# Mutating a minibinder against tRNA-guanine(15) transglycosylase

A phenylalanine on a short helix of tRNA-guanine(15) transglycosylase sits at the centre of this binding site, with a proline beside it, two more phenylalanines nearby and a largely acidic rim. A helical minibinder of 63 residues lies across the patch. All structures and outcomes described here are computed from models of the interface, and none is measured.

Target: MAKTSRADLRTTADYQFGRGAGDALFPAEAHLEIDYSTGGRPSQIHAPDGRLASMGTDGRFTLGFAGGRRLHDHLDAPAYRVYVGDESEPFVRDGENTFAKFVDDCGSEIRPGDEVLVVHEGGELLGVGRAELSATGMQDFQTGMAVMVREGVEEYVDAEA

Starting binder: MNRFERFFEELGSERAYEEFKEWYREKGYGNAELADDDLYSEDEFFDIIREFMRQYAKKRYGR

Predicted structure:
């Protein structure tokens, strides 16, 4: 099985997150350490600053915090962002989930299953994870789980220490 | 398992639940493990949770 090329990684990220996301996550000149599944799928993608992403069997990326930070720097607000207030901040920082009731705002393009950036009202990245609700579901329903957080910033800092 | 325990289980924080039970008693609400699911309306339930979360955040981050 042929291994996914770095150019293919960038193309896939562009399809998932929008134009330029691939260059933000996987710059052509970046030092990347890629672990491959037996089928040639990049199961773990690391840079010196941490885990960027993994590719699932559906061909879509799941983000590590370091990858989320690169997207956070690149994507214009509010793209792929879920905004929370002071009361939610410590829980998200520790990698704990976000209920829809505590979502203040979010990017209008978000669909269930999307990878999202959980951010504080002032824009600081707190964590990364998977949206369980659409943008409309988060804001209008205000019930149930909005984001299954995969990695919070405190978990990232602890792992790098 | 009542509403409070289910909330904190879904949140993913056993530590926060243990702190919530202590805080709930200290505030004078009583024993959180004995609160029947219909004790509070939806709004009252989330007001209590939000009050706790704000105290938890203030304790950890000084806000």
């Amino acid at each position: 099985m042929a291994k996914t090329s770095r150019a293919d990684l960038r193309t896939t990220a562009d399809y998932q997150f929008g134009r330029g996301a691939g260059d933000a996550l996987f710059p052509a000149e970046a030092h990347l350490e890629i672990d491959y599944s037996t089928g040639g799928r990049p199961s773990q993608i690391h840079a010196p600053d941490g885990r960027l992403a993994s590719m699932g069997t559906d061909g879509r990326f799941t983000l590590g915090f370091a990858g989320g930070r690169r997207l956070h720097d690149h994507l214009d607000a509010p793209a792929y962002r879920v905004y929370v207030g002071d009361e939610s901040e410590p829980f998200v920082r520790d990698g704990e989930n976000t209920f829809a009731k505590f979502v203040d705002d979010c990017g209008s393009e978000i669909r269930p299953g999307d990878e999202v950036l959980v951010v504080h009202e002032g824009g600081e990245l707190l964590g990364v994870g998977r949206a369980e609700l659409s943008a409309t579901g988060m804001q209008d329903f205000q019930t149930g789980m909005a984001v299954m957080v995969r990695e919070g910033v405190e978990e990232y800092v602890d792992a790098e220490a | 398992m009542n509403r409070f325990e289910r909330f904190f289980e879904e949140l993913g924080s056993e530590r926060a639940y243990e702190e919530f039970k202590e805080w709930y008693r200290e505030k004078g609400y009583g024993n959180a493990e004995l609160a029947d699911d219909d004790l509070y309306s939806e709004d009252e339930f989330f007001d209590i949770i939000r009050e706790f979360m704000r105290q938890y955040a203030k304790k950890r981050y000084g806000r």

That central residue is the target's Phe91. From binder helix 1, Leu11 meets Phe91 and Phe99, while Phe7 meets Phe99 and Phe102. Binder helix 4 runs from Phe102 past Phe91 to Pro90, with Met53 near its middle. Throughout, residues numbered up to 63 are the binder's and higher numbers are the target's. Each mutant is made from and compared with the reference, the best design so far.

## Leu11Asn+Tyr61Ile

Leu11Asn+Tyr61Ile ranks far lower than the starting design. Leu11 rests against Phe91, Glu96 and Phe99, and Tyr61 covers Pro90 and Arg93. The mutant has no reliable placement, so its new contacts are unknown. Asparagine is close to leucine in size, but its amide is probably costly to bury among aromatic rings.

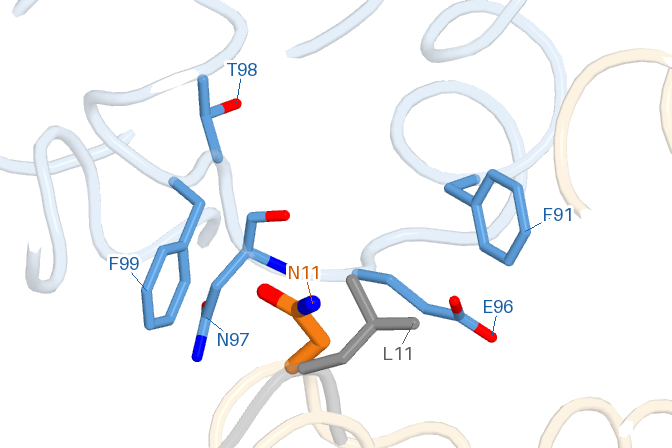
Leu11Asn beside target Phe91, Glu96 and Phe99, with the old side chain gray, the new one orange and target residues blue. Here and below, any dashes link polar atoms that lie close in one sampled model; the description keeps to bonds found in a majority of the models.

## Phe46Leu+Met53Ser+Arg60Asn

This triple mutant is expected to be a much weaker binder, and its docking is uncertain. In the reference, Phe46 lies on Lys101 and Phe102, Met53 spans Glu87, Ser88, Phe91 and Phe102, and Arg60 forms a salt bridge with Asp94. All three side chains shrink, plausibly loosening helix 4 along its length.

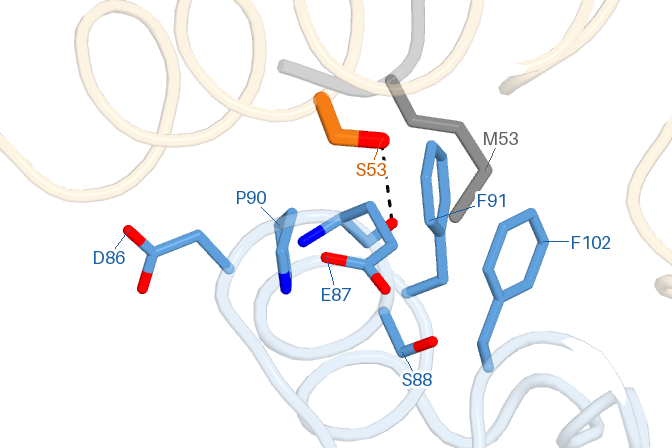
Met53Ser among target Glu87, Ser88, Phe91 and Phe102.

## Phe52Asn+Arg63Gly

Phe52Asn+Arg63Gly is computed to be strongly unfavorable, with no well-defined complex. Glycine cannot replace the salt bridge from Arg63 to Glu89. Phe52 only grazes Phe91, so any harm from asparagine there may come through the binder's own packing.

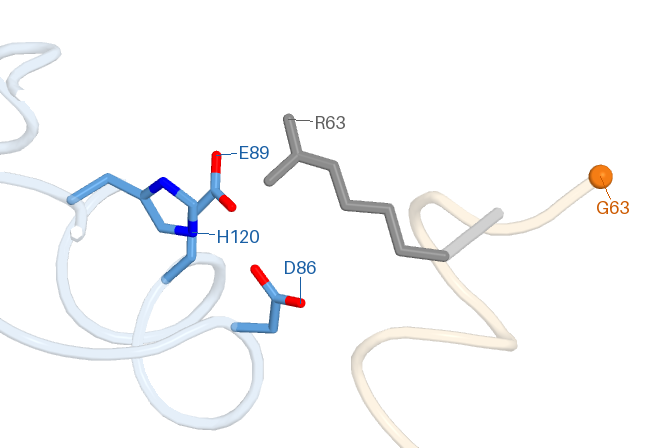
Arg63Gly overlaid on the reference pose, near target Asp86 and Glu89.

## Phe7Ile+Glu19Ala+Met53Leu

These mutations rank far lower and leave the binder's position unresolved. Glu19 makes no lasting target contact, which points toward Phe7 and Met53, both on Phe102. Their replacements are still hydrophobic, but branched side chains may fit poorly where a flat ring and a flexible chain lie.

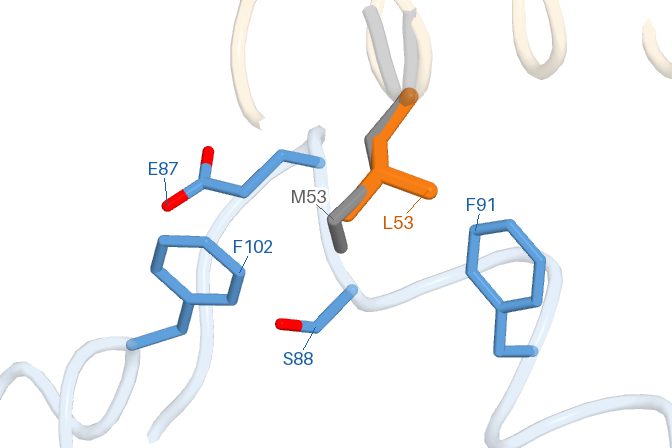
Met53Leu facing target Phe91 and Phe102.

## Ser13Glu+Arg63Glu

A much weaker binder is expected from Ser13Glu+Arg63Glu. Ser13 hydrogen-bonds to Glu96 and Arg63 pairs with Glu89, so each mutation sets a carboxylate opposite a carboxylate. Repulsion is a reasonable inference, although the modelled complex is too uncertain to show it.

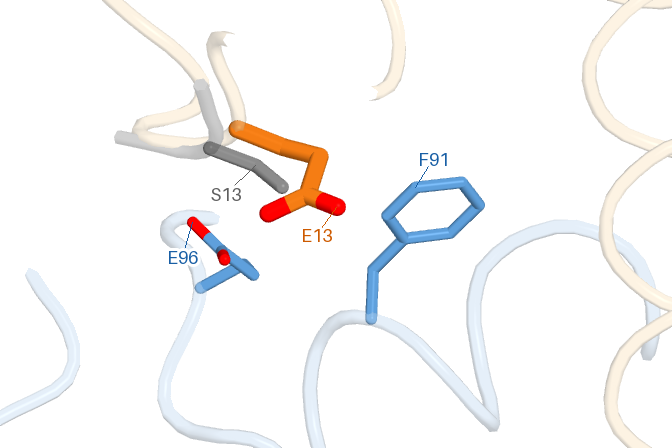
Ser13Glu next to target Glu96 and Phe91.

## Phe46Thr+Arg54His+Tyr56Phe

This combination ranks lower, though less steeply than the preceding mutants, and also lacks a dependable pose. Threonine offers Lys101 and Phe102 much less surface than Phe46 does. Arg54 only brushes Glu87, and Phe56 retains the ring that Tyr56 lays on Pro90 and Phe91, so position 46 is the likeliest cause.

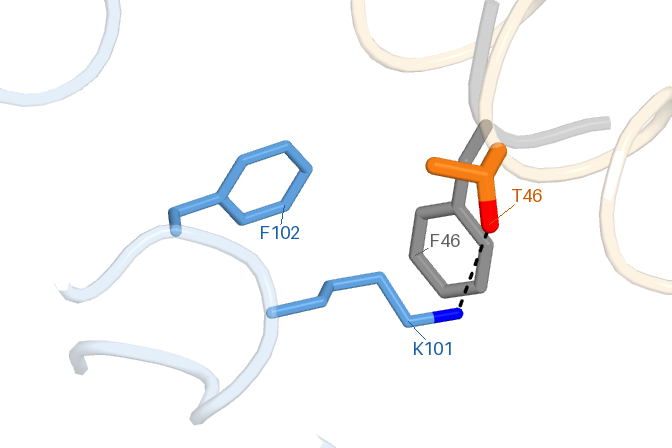
Phe46Thr beside target Lys101 and Phe102.

## Ser13Ala+Met53His+Arg60Val

Together these mutations are computed to be very unfavorable. Alanine lacks the hydroxyl that bonds to Glu96, valine cannot pair with Asp94, and histidine brings a rigid, polar ring to Phe91 and Phe102. Any of these could explain why no clear binding mode emerges.

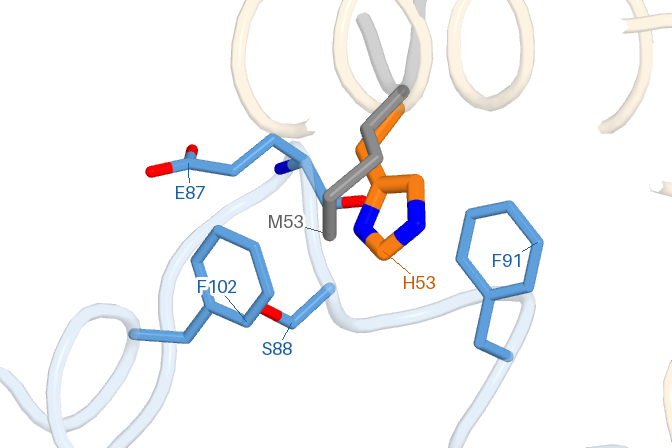
Met53His with target Glu87, Ser88, Phe91 and Phe102.

## Glu19Met+Leu34Glu

Glu19Met+Leu34Glu ranks about level with the reference. The positions lie on helices 2 and 3, and neither engages the target consistently before or after, which fits a neutral result. The starting design remains the reference.

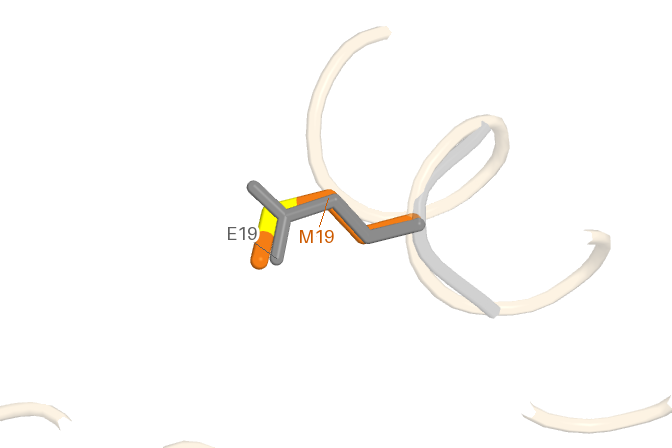
Glu19Met, with no target residue near enough to draw.

## Glu10Pro+Ile49Val+Ala57Ile

This mutant ranks far lower and cannot be placed with confidence. The backbone of Glu10 hydrogen-bonds to Asn97, and proline may distort that part of helix 1. Valine shortens the side chain that reaches Phe102 from position 49, while isoleucine may crowd Pro90 where Ala57 now fits.

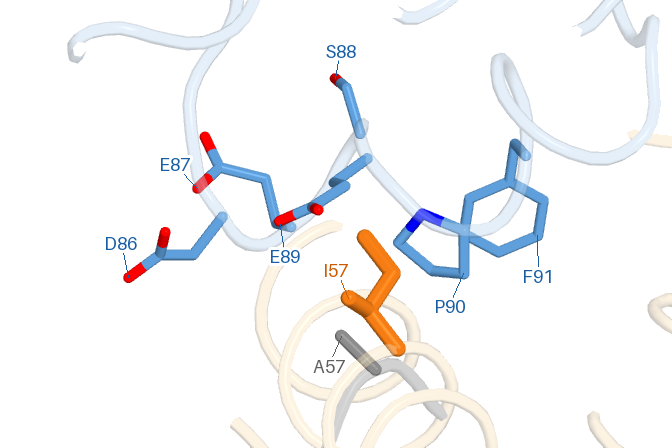
Ala57Ile superimposed on the reference pose, by target Glu89, Pro90 and Phe91.

## Leu11Asn+Met53Lys+Tyr61Gln

With these three mutations, the design is expected to be a far weaker binder. Leu11 and Met53 both touch Phe91, and Tyr61 covers neighbouring Pro90. Amides and a charged lysine presumably make poor partners for this nonpolar surface, and no trustworthy pose results.

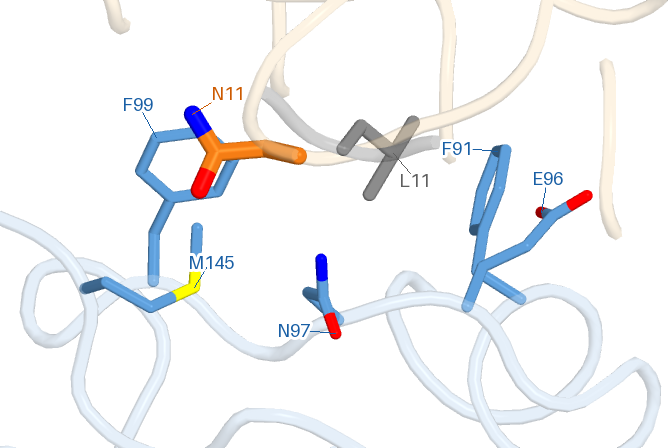
Leu11Asn laid onto the reference pose, with target Phe91, Glu96 and Phe99.

## Arg50His+Met53Trp+Arg60Asn

This set is computed to be highly unfavorable, with an ill-defined interface. Tryptophan may be too bulky for the space Met53 occupies. However, Arg50's contact with Phe102 and Arg60's bridge to Asp94 are also at stake, so size cannot be singled out.

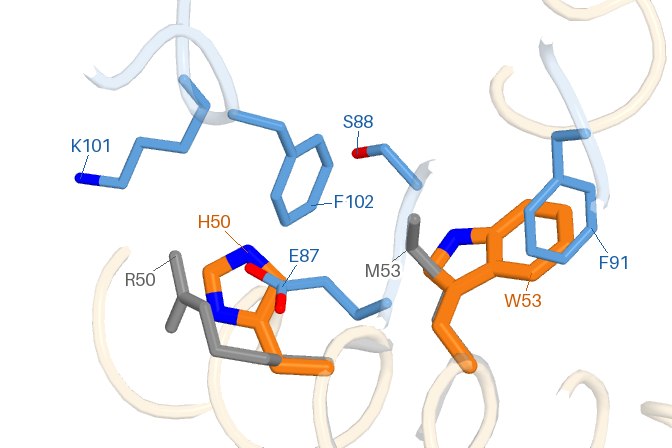
Met53Trp+Arg50His overlaid on the reference pose, near target Glu87, Phe91 and Phe102.

## Lys27Glu+Gln55Ala

Lys27Glu+Gln55Ala ranks higher and becomes the new reference. Neither position holds a steady target contact in either design, so the contacts do not explain the gain. Alanine's preference for helices might stabilize helix 4, but that is conjecture.

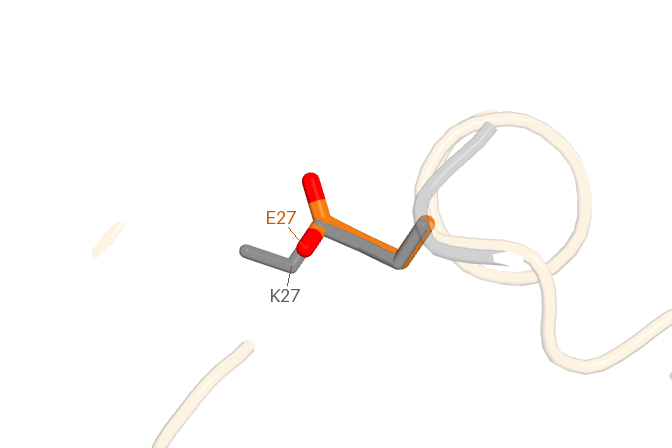
Lys27Glu, with no target residue within drawing distance.

## Glu9Arg+Glu10Gln+Trp23Phe

Against the new reference, this mutant ranks lower. Gln10 keeps both the backbone hydrogen bond to Asn97 and the contact with Phe99, while positions 9 and 23 stay off the interface. The cause is not evident in these contacts and may lie in the binder's charge or internal packing.

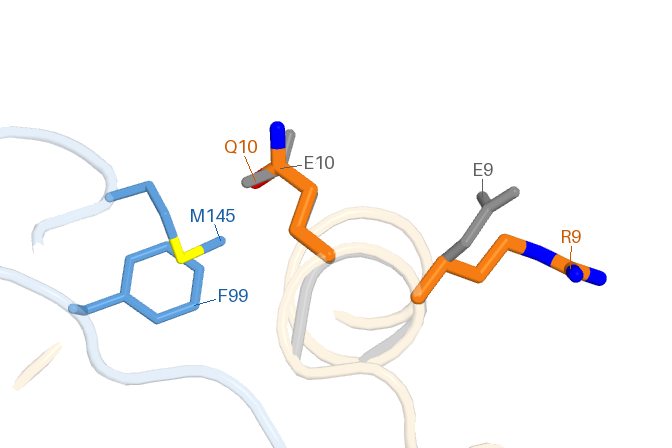
Glu10Gln+Glu9Arg near target Phe99 and Met145.

## Arg15Lys+Tyr61Leu

Arg15Lys+Tyr61Leu is expected to be a stronger binder, and both mutations are carried forward. Tyr61 rests on Pro90 and Arg93, hydrogen-bonding to the latter, whereas Leu61 settles against Glu89 and Pro90. Arg15, paired with Asp94 at the start, only skims it in the reference, and Lys15 has no regular partner. Leucine may fit more snugly by the proline, although the two mutations are not tested apart.

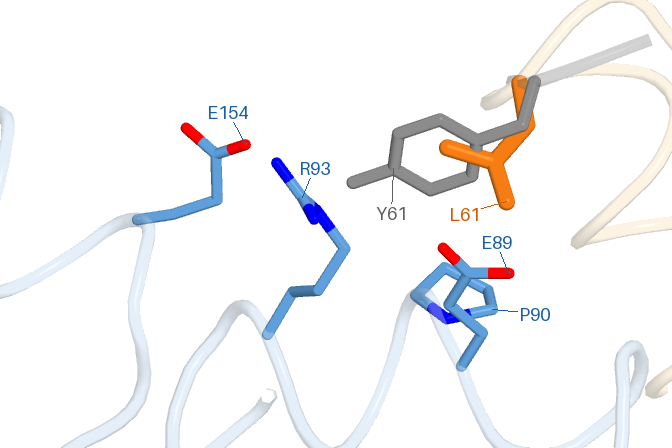
Tyr61Leu with target Glu89, Pro90 and Arg93.

## Phe7Met+Met53Asn+Tyr56Phe

This triple mutant ranks far lower and has no settled orientation. The original residues together touch Pro90 and all three phenylalanines of the patch. Losing the ring at 7 and making 53 polar probably matter most, though a role for the Tyr56 hydroxyl cannot be excluded.

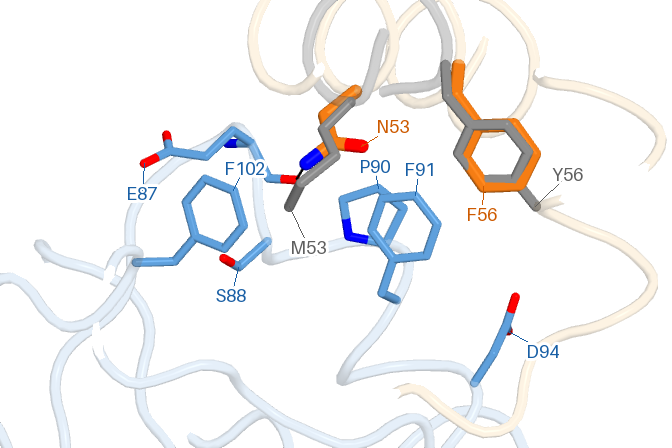
Met53Asn+Tyr56Phe around target Pro90, Phe91 and Phe102.

## Leu11Ser+Glu42Tyr+Tyr56Met

These changes are computed to be strongly unfavorable, and the new contacts cannot be read reliably. Leu11 and Tyr56 both cover Phe91, which a small serine and a ringless methionine would likely leave more exposed. Glu42 touches Thr143 in the reference, so tyrosine there may contribute too.

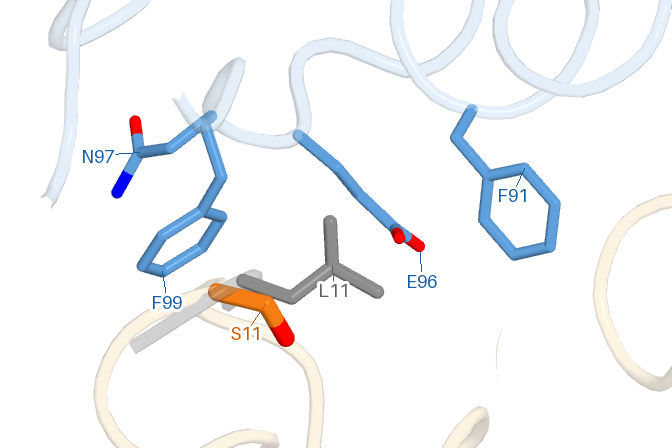
Leu11Ser facing target Phe91, Glu96 and Phe99.

## Leu11Phe+Leu61Tyr

Leu11Phe+Leu61Tyr is expected to be a much weaker binder, without a convincing pose. Leu61 lies on Glu89 and Pro90, but earlier references dock with tyrosine there, so suspicion falls mainly on Phe11. The space between Phe91, Glu96 and Phe99 may be too tight for another ring.

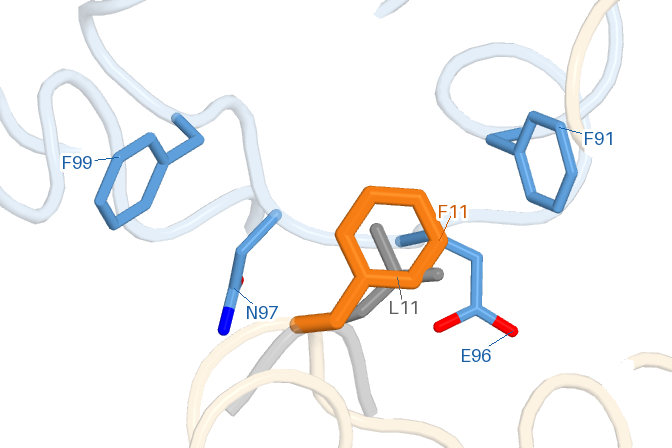
Leu11Phe among target Phe91, Glu96, Asn97 and Phe99.

## Met53Leu+Leu61Ser

Met53Leu+Leu61Ser ranks far below the reference, and its placement is doubtful. Serine would give up much of leucine's contact with Glu89 and Pro90. Leucine at 53 again accompanies a large drop, suggesting that methionine's unbranched reach between Phe91 and Phe102 matters.

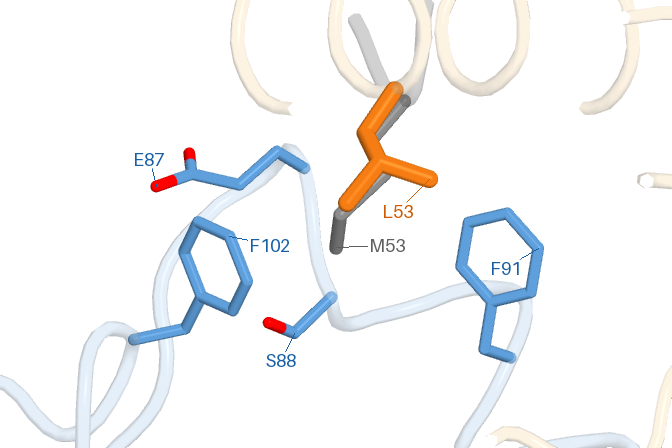
Met53Leu beside target Glu87, Ser88, Phe91 and Phe102.

## Leu34Glu+Asp36Ala+Ser41Asp

This combination is computed to be favorable and becomes the reference. Positions 34 and 36 in helix 3 and 41 in the following loop have no persistent target contact before or after, so the effect seems indirect. Leu34Glu also appears in the earlier neutral pair, which hints at the other two without isolating them. Ala36 could steady helix 3, and Asp41 could cap the start of helix 4.

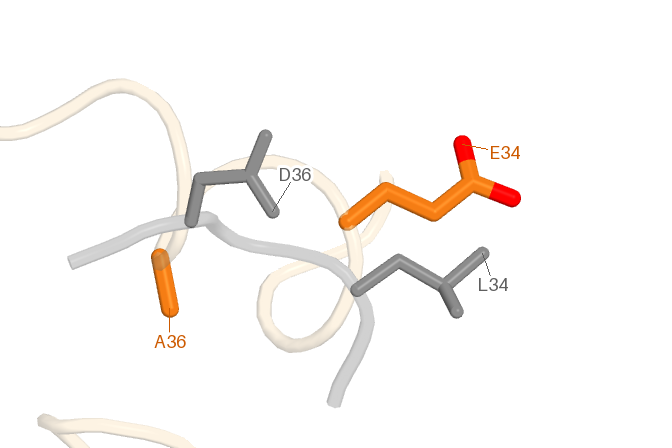
Leu34Glu+Asp36Ala, with no target residue close enough to show.

## The resulting design

The best design overall carries Arg15Lys+Lys27Glu+Leu34Glu+Asp36Ala+Ser41Asp+Gln55Ala+Tyr61Leu. It ranks far higher than the start, and its interface is predicted with confidence.

Final binder: MNRFERFFEELGSEKAYEEFKEWYREEGYGNAEEAADDLYDEDEFFDIIREFMRAYAKKRLGR

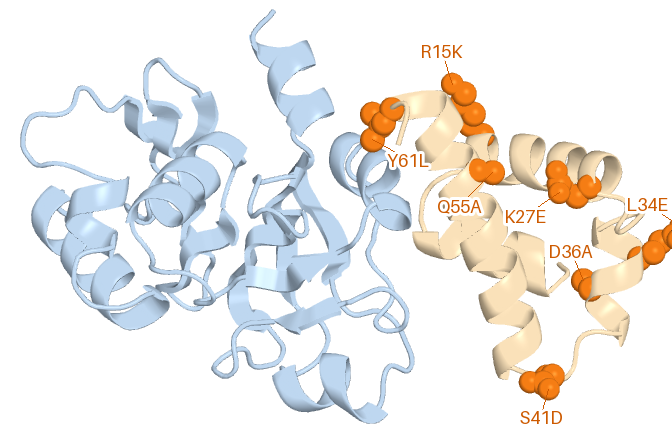
The final complex, with the target pale blue, the binder pale orange and side chains that differ from the start as orange spheres.

## What this target wants

The predictions favor close hydrophobic packing over target Phe91, Phe99 and Phe102, centred on binder Leu11 and Met53. Every mutant that replaces either ranks far lower, whether the substitute is smaller, larger or more polar, although each carries other mutations too. Around them, the favored design keeps aromatic rings at 7, 46 and 56 and isoleucine at 49. Target Pro90 is met by Tyr56, a small Ala57 and an aliphatic Leu61.

At the rim, the models favor partners for the target's acids: Ser13 for Glu96, Arg50 for Glu87 and Arg63 for Glu89. The initial salt bridges to Asp94 are absent from the final interface and appear dispensable. The end of helix 1 keeps backbone hydrogen bonds from positions 10 and 11 to Asn97.

The predictions argue against proline at 10, bulk at 57, acids at 13 and 63, and polar or reshaped side chains on the aromatic patch. They favor leaving that centre intact while refining the edge of the interface and the scaffold behind it.